# A minibinder against an SDR family oxidoreductase, change by change

The target, an SDR family NAD(P)-dependent oxidoreductase from Pseudomonadota: MRLDGKRALVTGGTAGIGLAIARALAAEGAKVILSGRDLARAEAVAATLPDAEAIAADLSRPGDQVRLIEEVAERWPDLALLVNNAGMQVNLPATGLGDAGLADQMRAEVELNLTAPALLSLGLMPVLARQDEAAVVNITSGLAIVPKRTAPVYCATKAGLRNLTRSLRFRCEDAAPTVRMIDVVMSYVDTAMTAGRSGKKISADAAAADVLSGLRRGRDIVWVGKTRVLRWLDCLLPGLATRILRNS

The starting binder, 66 residues long: SILASFEWDGPSNDEEAIWAYLDKYIDLYENGEIDDDDEEVDAAMAAFFASLSEDQLMAILNYFPQ

Modelled complex:
């Protein structure tokens, strides 16, 4: 996909991986729309980029999802790229069952990580399908393939998002052939959200570079950093990673 | 074939050697020289992973978040 001159919406575009993707797109000549919960913050970030605009939405809220779809379709009928990056991760305590506050957070986690990408992809499809070349980029995770104990619903939403992306790709091949559905399998990235956590991280800029390389090459699946190793491990030796993780 | 240059000498306890081997395949992918469903690469990777001990496999998995 050629990125110069393309209108791109990046959800969760004001920080972390989303901001790095937005910067990389803008550097390639894309016209970027940053979505975030706080309009003033989104506007401040957009002001740091060439040719960027801001829009506020809390995508954990169904009403905001519908409003965002309608507003984007009206204001930017040239939309050619949707990056579904907004997400959250709810961690369980090391011991105990959690509390009622976790239940509300887990509902919001499903809404933000899975429902919002689904509805934005479908709701903006009419706009994307009018473009000569368009894409939906869904930011998934290596945790969709090899889950961790502390974030079961997060891992489930990312696995669901991978399968949703695959299902919508078949639908686009039939009904919207100019729209590519792209699954980005994201690695552990060094951001404010992961600050102070141990483990090997890649930079947000390196992650964004991999995403843009996959976009330019027209890949259906983009393996960020070393996440391709997980594909080989899981697909070729099914159950092996689970057996090892169960005993760790 | 492109894979002839990446022959694995057998299992090693050295995590650096494991990642050096894997990184050759990752570089081919990133350079656009192989695709997701490359049968030769898949066969080579299946043989490589089958040659590893549980400790070596755990070292690979520990690269990714907990």
């Amino acid at each position: 996909m050629r990125l110069d001159g393309k209108r791109a919406l990046v959800t969760g575009g004001t920080a972390g991986i989303g901001l790095a993707i937005a910067r990389a797109l803008a550097a390639e000549g894309a016209k970027v729309i940053l979505s975030g919960r706080d309009l003033a913050r989104a506007e401040a970030v957009a002001a740091t980029l060439p040719d960027a605009e801001a829009i506020a939405a809390d995508l954990s809220r169904p009403g905001d999802q519908v409003r965002l779809i309608e507003e984007v379709a009206e204001r930017w009928p040239d939309l050619a790229l949707l990056v579904n990056n907004a997400g959250m991760q709810v961690n369980l305590p090391a011991t105990g069952l959690g509390d009622a506050g976790l239940a509300d957070q887990m509902r919001a986690e499903v809404e933000l990580n899975l429902t919002a990408p689904a509805l934005l992809s479908l709701g903006l499809m009419p706009v994307l399908a009018r473009q000569d070349e368009a894409a939906v980029v869904n930011i998934t995770s290596g945790l969709a393939i090899v889950p961790k104990r502390t974030a079961p619903v997060y891992c489930a939403t990312k696995a669901g998002l991978r399968n949703l992306t695959r299902s919508l790709r078949f639908r686009c091949e039939d009904a919207a052939p100019t729209v590519r559905m792209i699954d980005v399998v994201m690695s552990y990235v060094d951001t404010a959200m992961t600050a102070g956590r141990s483990g090997k991280k890649i930079s947000a800029d390196a992650a964004a570079a991999d995403v843009l390389s996959g976009l330019r090459r027209g890949r259906d699946i983009v393996w960020v950093g070393k996440t391709r190793v997980l594909r080989w491990l899981d697909c070729l030796l099914p159950g092996l990673a689970t057996r090892i993780l169960r005993n760790s | 074939s492109i894979l002839a240059s990446f022959e694995w000498d057998g299992p090693s306890n050295d995590e650096e050697a494991i990642w050096a081997y894997l990184d050759k395949y990752i570089d081919l992918y990133e350079n656009g020289e192989i695709d997701d469903d490359d049968e030769e690469v898949d066969a080579a990777m299946a043989a490589f992973f089958a040659s590893l001990s549980e400790d070596q496999l755990m070292a690979i998995l520990n690269y990714f978040p907990q």

The site lay mostly near the target's C-terminus. There, helices presented a hydrophobic surface made of V229, L230, W232, L233, L236, L240, I244 and L245, with basic residues such as K226, R228, R231 and R243 around it. The binder met that surface with three helices and placed acidic side chains against the positive charges.

Every structure and effect you will hear about came from computation, with no experiment behind it. Each variant was built on the best design up to that point, which we'll call the reference.

## 1. I34R

Let's begin with I34R, which was predicted to bind more tightly than the reference, at that point the starting design. Binder position 34 lay in a loop, and neither isoleucine nor arginine touched the target consistently. Elsewhere, the binder's Y29 gained contact with target W232 and gave up some with R219, while binder D36 lost a backbone hydrogen bond to R231. Those shifts don't clearly explain the gain. I34R was carried forward.

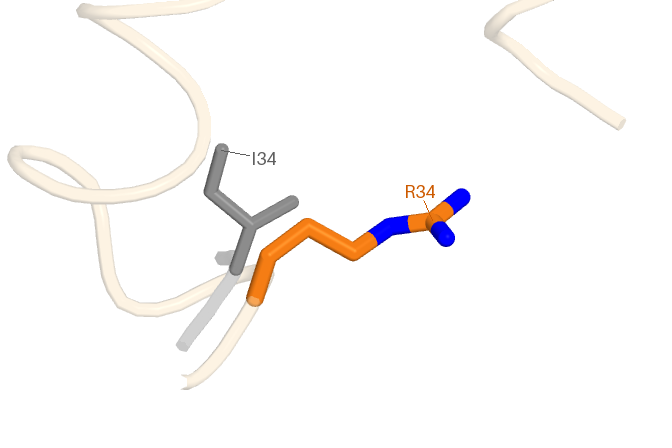
The binder's I34R change, with no target residue near enough to draw; in these close-ups the old side chain is gray, the new one orange and target residues blue. Only one of the repeated predictions is pictured each time, with dashes for its possible hydrogen bonds; some don't hold up in repeat predictions, and the text doesn't count them.

## 2. D23W, E54Q and M58Y

Next came D23W, E54Q and M58Y together, and the result was a large predicted loss, with no reliable model of the complex. The binder's D23 and E54 had formed salt bridges with target K226 and R243, and M58 had rested against I244 and S248. Removing both charges and adding bulky rings could each have hurt, but we can't divide the blame.

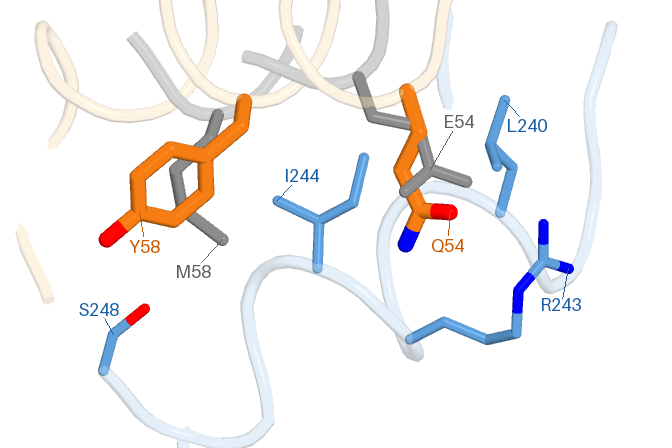
M58Y and E54Q beside target L240, R243, I244 and S248.

## 3. L57M

When we made L57M, predicted binding stayed put. In the binder's third helix, leucine had touched target L240 and I244, whereas methionine touched L233 and I244. Binder L61 lost its own contact with L233, among other small shifts. This looked like an even trade between similarly sized hydrophobic side chains, and the reference kept its leucine.

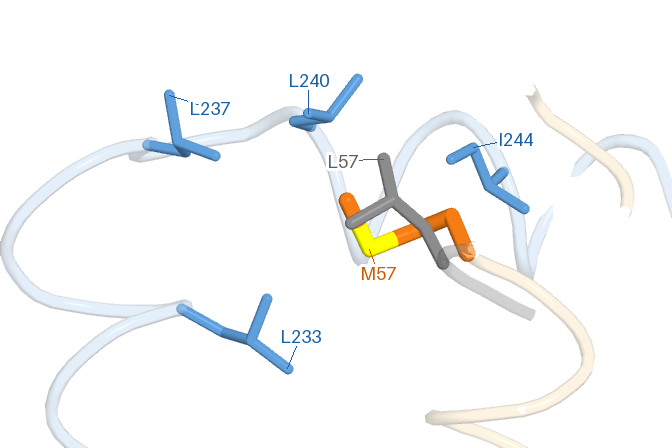
L57M among target L233, L237, L240 and I244.

## 4. D36N, L61D and Q66E

The variant with D36N, L61D and Q66E was predicted to be far looser than the reference, and it could not be placed dependably on the target. Binder D36 had paired with target R228, L61 had nestled among L233, A241 and I244, and Q66 had only grazed the surface. Burying an aspartate among nonpolar groups is costly, so L61D is a natural suspect, although the loss of D36's charge may also have mattered.

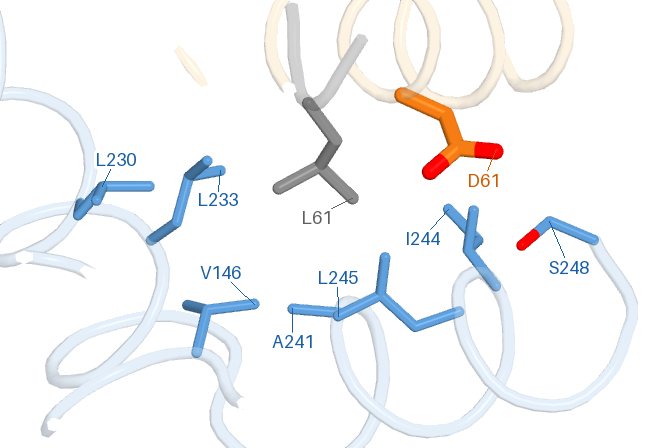
L61D, overlaid on the earlier design's pose, with target residues including L233, A241, I244 and L245.

## 5. E30L, F49S and M58S

For E30L, F49S and M58S, the calculation gave a large loss in binding and no trustworthy bound arrangement. The binder's F49 had covered target W232, L233 and L237, M58 had met I244 and S248, and E30 had shared a backbone hydrogen bond with R217. Serine is small and polar, so the two serines probably left hydrophobic surface uncovered. None of these changes was tested alone.

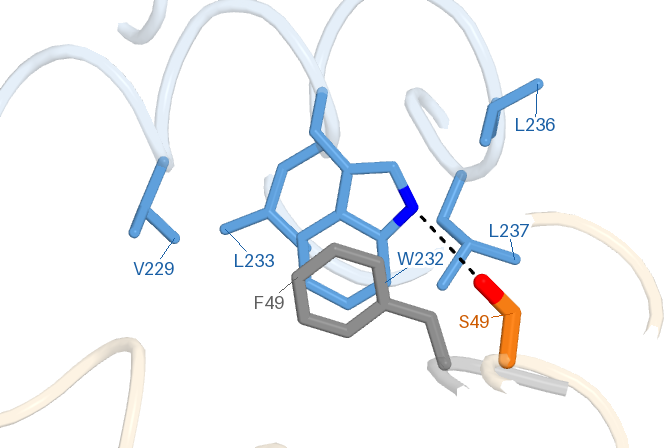
F49S facing target V229, W232, L233, L236 and L237.

## 6. V41L, L61F and Q66W

With V41L, L61F and Q66W in the binder, modelled binding went down. F61 kept the leucine's partners and added target L240. W66 lay against L143, V146, L230, L245 and S248, a much closer engagement than glutamine had managed. But L41 lost the valine's contact with W232. Notice that touching more of the target did not make a better design, perhaps because the larger side chains fitted less comfortably.

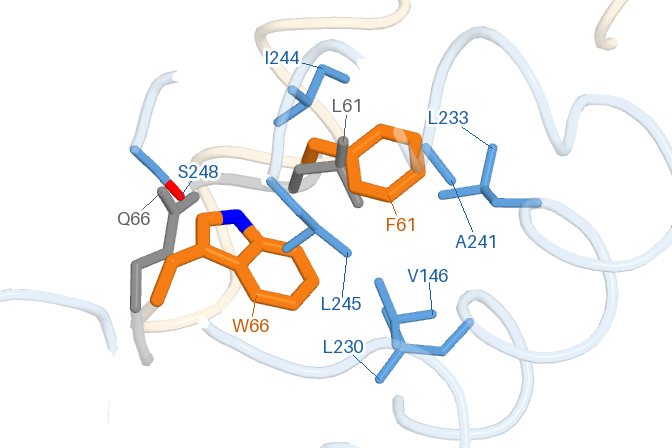
L61F and Q66W with target residues including V146, L230, L233, I244 and L245.

## 7. V41Y

Now take V41Y by itself: it was predicted to bind far more loosely than the reference, and its placement on the target became uncertain. The valine, in the binder's second helix, had sat against target W232. The likely reading is that this spot had room for a compact side chain but not for a tyrosine ring.

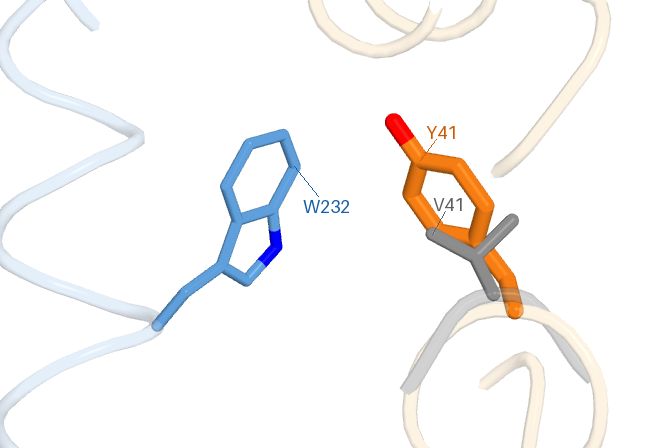
V41Y next to target W232.

## 8. W19R, Y29K and V41I

We then looked at W19R, Y29K and V41I, and found a steep predicted loss with no credible complex. Binder W19 had lain against target K226 and V229, Y29 against R228 and W232, and V41 against W232. Two aromatic rings became positive charges beside target residues that were already positive. Repulsion and lost packing are both plausible, and the milder V41I can't be judged separately.

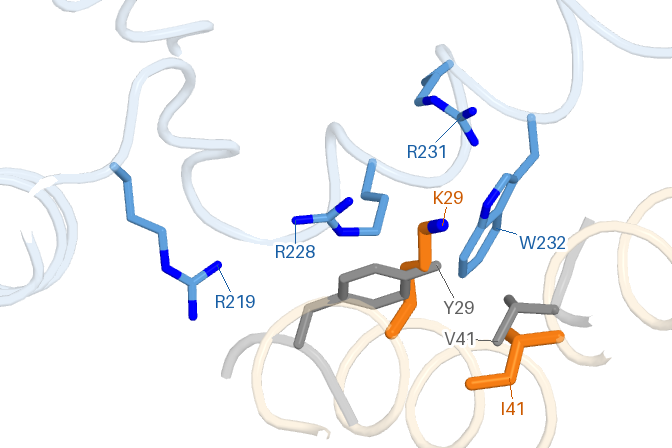
Y29K and V41I, overlaid on the earlier design's pose, near target R219, R228, R231 and W232.

## 9. L57G, F64M and Q66K

When L57G, F64M and Q66K went in, predicted binding fell sharply and no convincing binding mode remained. The binder's L57 had covered target L240 and I244, while F64 had fitted against K226, T227 and L230. Glycine removes the side chain and tends to weaken a helix, methionine lacks the flat ring, and lysine at 66 may have brought a like charge near target K148. Any of these could have contributed.

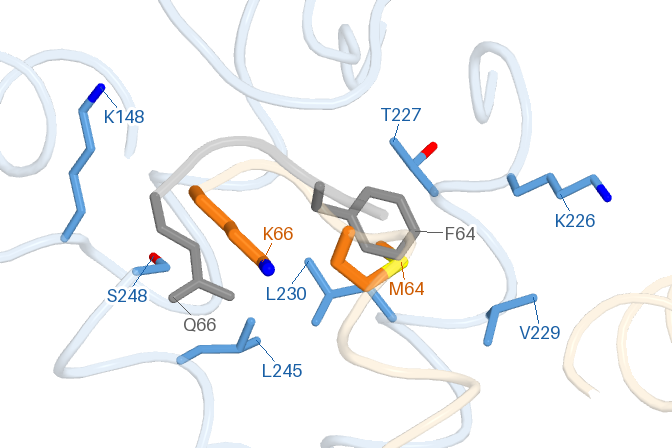
F64M and Q66K with target residues including K148, K226, T227 and L230.

## 10. M45L

M45L was probably indistinguishable from the reference in predicted binding. Both side chains, on the binder's second helix, leaned on target W232. Binder F49 picked up target L236, while L61 lost A241. Either aliphatic residue seemed able to cover this side of the tryptophan, and methionine stayed.

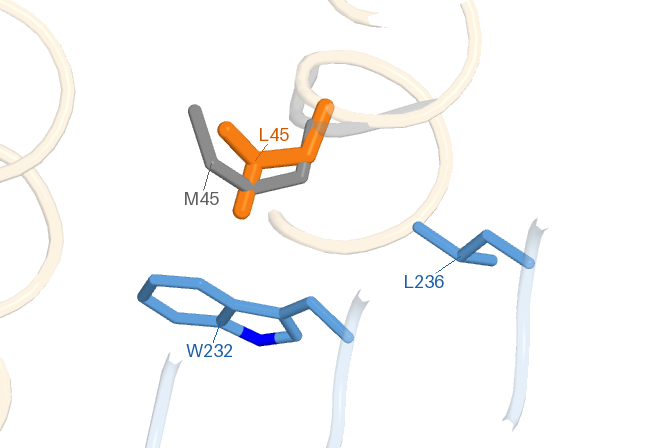
M45L beside target W232 and L236.

## 11. A46R

For the A46R variant, the computed result was parity with the reference. The binder's alanine had touched target L236, and arginine did the same without finding a charged partner. The position apparently had space for a long side chain, but arginine earned nothing from it, so the change was dropped.

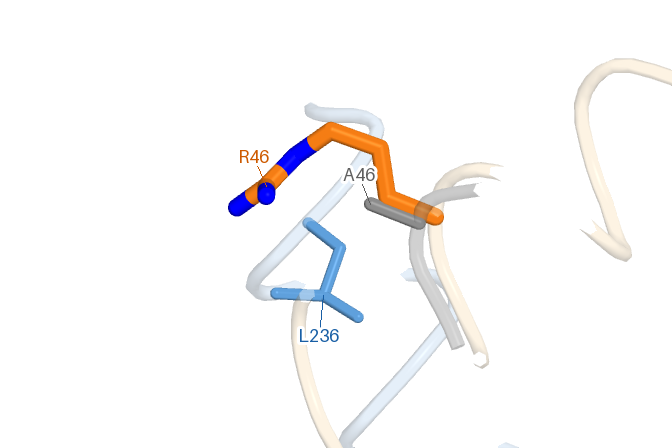
A46R next to target L236.

## 12. Y29D

When we made Y29D alone, predicted binding dropped a long way, and the binder had no well-defined position on the target. Its tyrosine had lain against target R228 and W232, with backbone hydrogen bonds to R217 and R219. You might expect an acid to suit all those arginines. But aspartate here and lysine in variant 8 both appeared in heavy losses, which suggests the ring's packing mattered more than either charge.

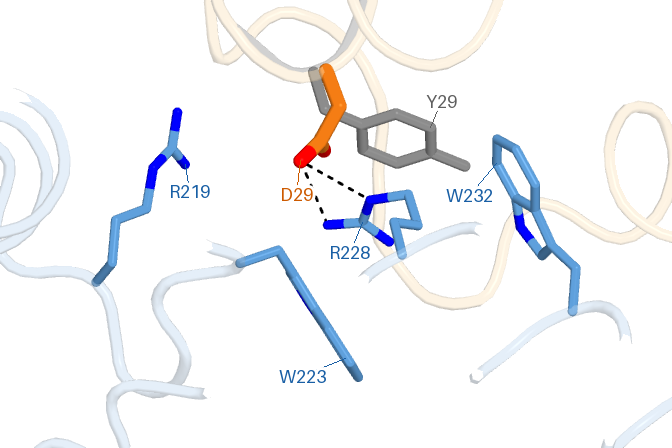
Y29D among target R219, W223, R228 and W232.

## 13. E30R

Consider E30R, which came out tighter than the reference in the prediction. In the starting design, this glutamate on the binder's first helix had sat near target D210, negative beside negative. Arginine formed a salt bridge with D210, kept the backbone hydrogen bond to R217 and added a hydrogen bond to the backbone of G225. Its charge and reach probably account for the gain. E30R joined I34R in the reference.

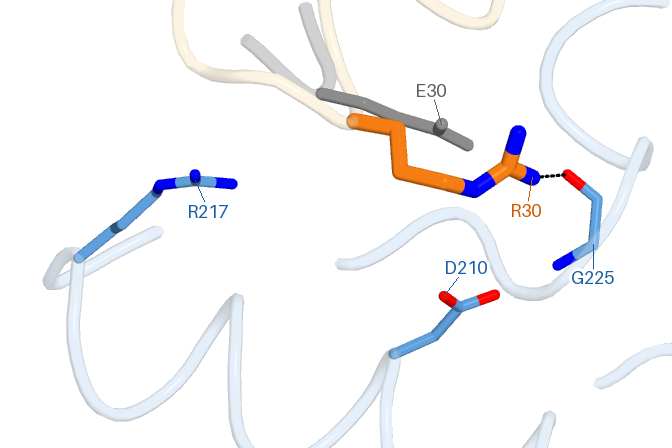
E30R with target D210, R217 and G225.

## 14. R30H, D36L and Y63L

Testing R30H, D36L and Y63L gave a large predicted loss relative to the reference, with no dependable model of the bound state. Histidine is shorter than arginine and mostly neutral, so it was unlikely to preserve the bridge to target D210. Leucine at binder position 36 couldn't pair with R228, and Y63L removed a ring that had rested on K200 and K226. Their separate costs remained unknown.

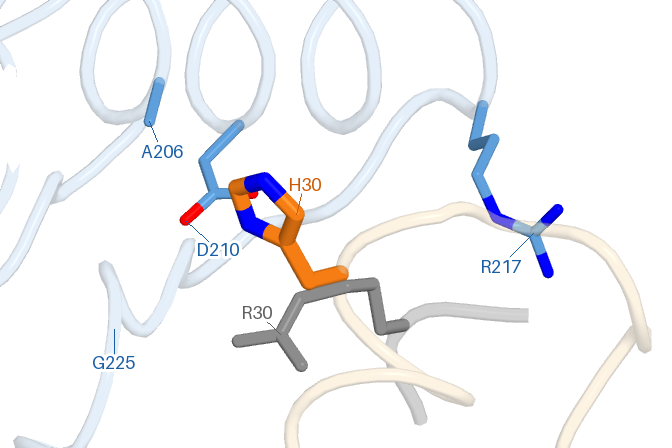
R30H near target A206, D210, R217 and G225.

## 15. N13S, M58L and P65L

With N13S, M58L and P65L, predicted binding went up. Binder position 13 made no lasting contact either way, and L58 kept the methionine's partners, target I244 and S248. At 65, proline had touched Y188, whereas leucine reached V146, K148 and L245. The binder's E15 and D36 also gained salt bridges, to K200 and R231 respectively. The new hydrophobic contact at 65 is an appealing explanation, but it wasn't isolated. All three changes were kept.

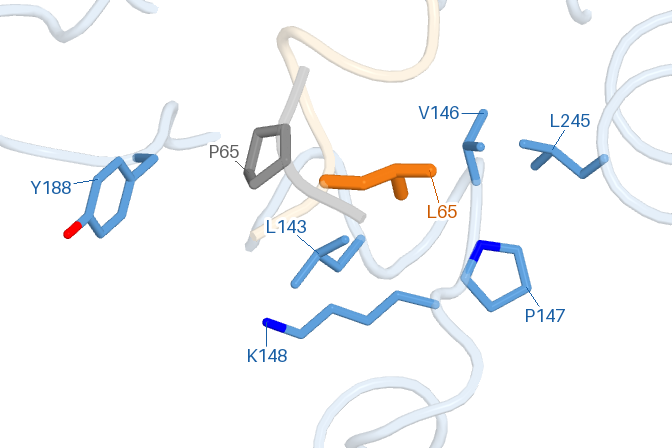
P65L with target residues including V146, K148, Y188 and L245.

## 16. E54D, L57F and Y63E

The combination of E54D, L57F and Y63E was predicted to be looser than the reference. Binder D54 kept the salt bridge to target R243, and F57 added L233 to the leucine's contacts. E63 still touched K200, but lost the tyrosine's hydrogen bond to that residue's backbone and its contact with K226. Binder D36 also lost its bridge to R231, and L65 came away from L245. The missing ring at 63 or crowding at 57 could have been responsible.

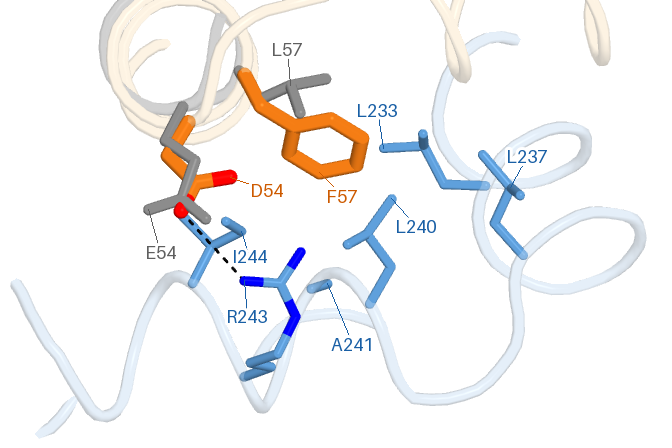
L57F and E54D with target residues including L233, L240, R243 and I244.

## 17. D14T, A46K and E54D

For D14T, A46K and E54D, the predicted result was a gain over the reference. Binder position 14 made no regular contact before or after. K46 touched target L237 as well as L236, presumably through its hydrocarbon stem, and D54 held on to R243 and I244. Since arginine at 46 had brought no benefit and E54D had also appeared in a loss, the source of the gain was unclear. All three were carried forward.

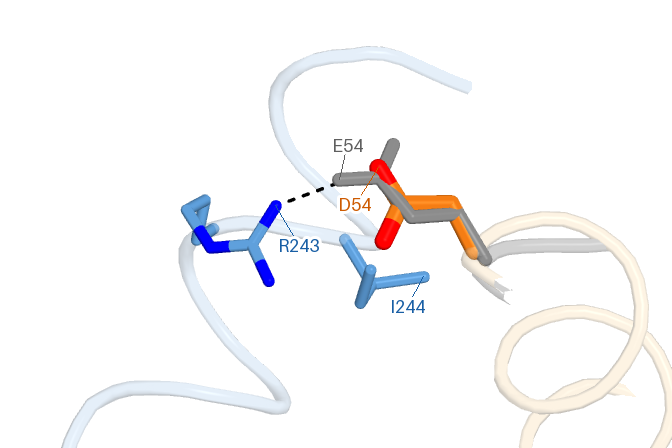
E54D beside target R243 and I244.

## 18. Y25I, Q56E and L57F

When we made Y25I, Q56E and L57F, modelled binding fell a long way. Binder I25 still touched target W232, position 56 had no stable contact in either form, and F57 again added L233. Binder K46 lost L236. These modest shifts don't explain so large a drop. L57F had now appeared in two losses, though never alone, and isoleucine may have covered W232 less well than tyrosine. The reference was unchanged.

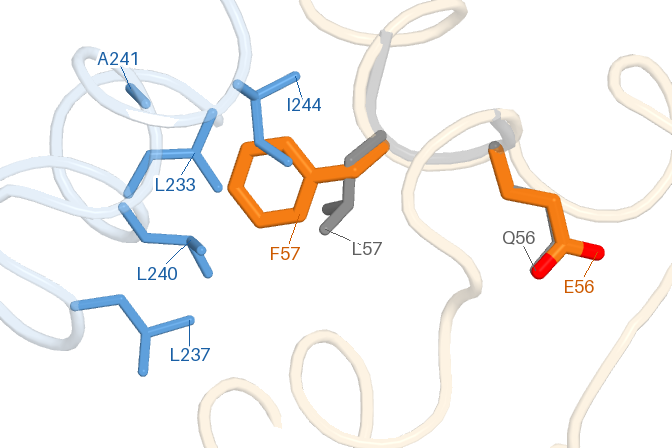
L57F and Q56E with target residues including L233, L237, L240 and I244.

## What this target wants from a binder

The best design overall was variant 17: SILASFEWDGPSSTEEAIWAYLDKYIDLYRNGERDDDDEEVDAAMKAFFASLSDDQLLAILNYFLQ

It carried N13S, D14T, E30R, I34R, A46K, E54D, M58L and P65L. It was predicted to bind far better than the starting design, with a confidently modelled interface.

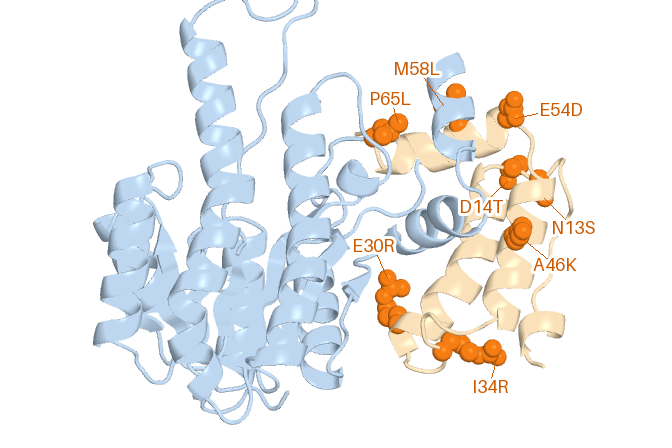
The final complex, with the target pale blue, the binder pale orange and the side chains that differ from the start as orange spheres.

The predictions favored, first, a close hydrophobic fit around target W232, supplied by binder Y25, I26, Y29, V41, M45 and F49. The clearest evidence was for a ring at 29 and a compact side chain at 41, while 45 accepted methionine or leucine.

Along target L240, I244 and L245, they favored medium-sized aliphatic side chains: leucine or methionine at binder position 57, and leucine at 58, 61 and 65. The binder's aromatic W19, Y63 and F64 surrounded target K226, although their importance was only tested in combinations.

Around the rim, the predictions favored matching each local charge. Binder D23 faced target K226, D36 faced R228, D42 faced R231 and an acid at 54 faced R243. Position 30 called for the opposite sign, with arginine reaching target D210. Arginine at 34 was also favored, for reasons the contacts didn't reveal.

What they disfavored were variants that put charged or very small residues into the hydrophobic contacts, stripped away the rim's paired charges, or added bulky rings where an aliphatic side chain already fitted.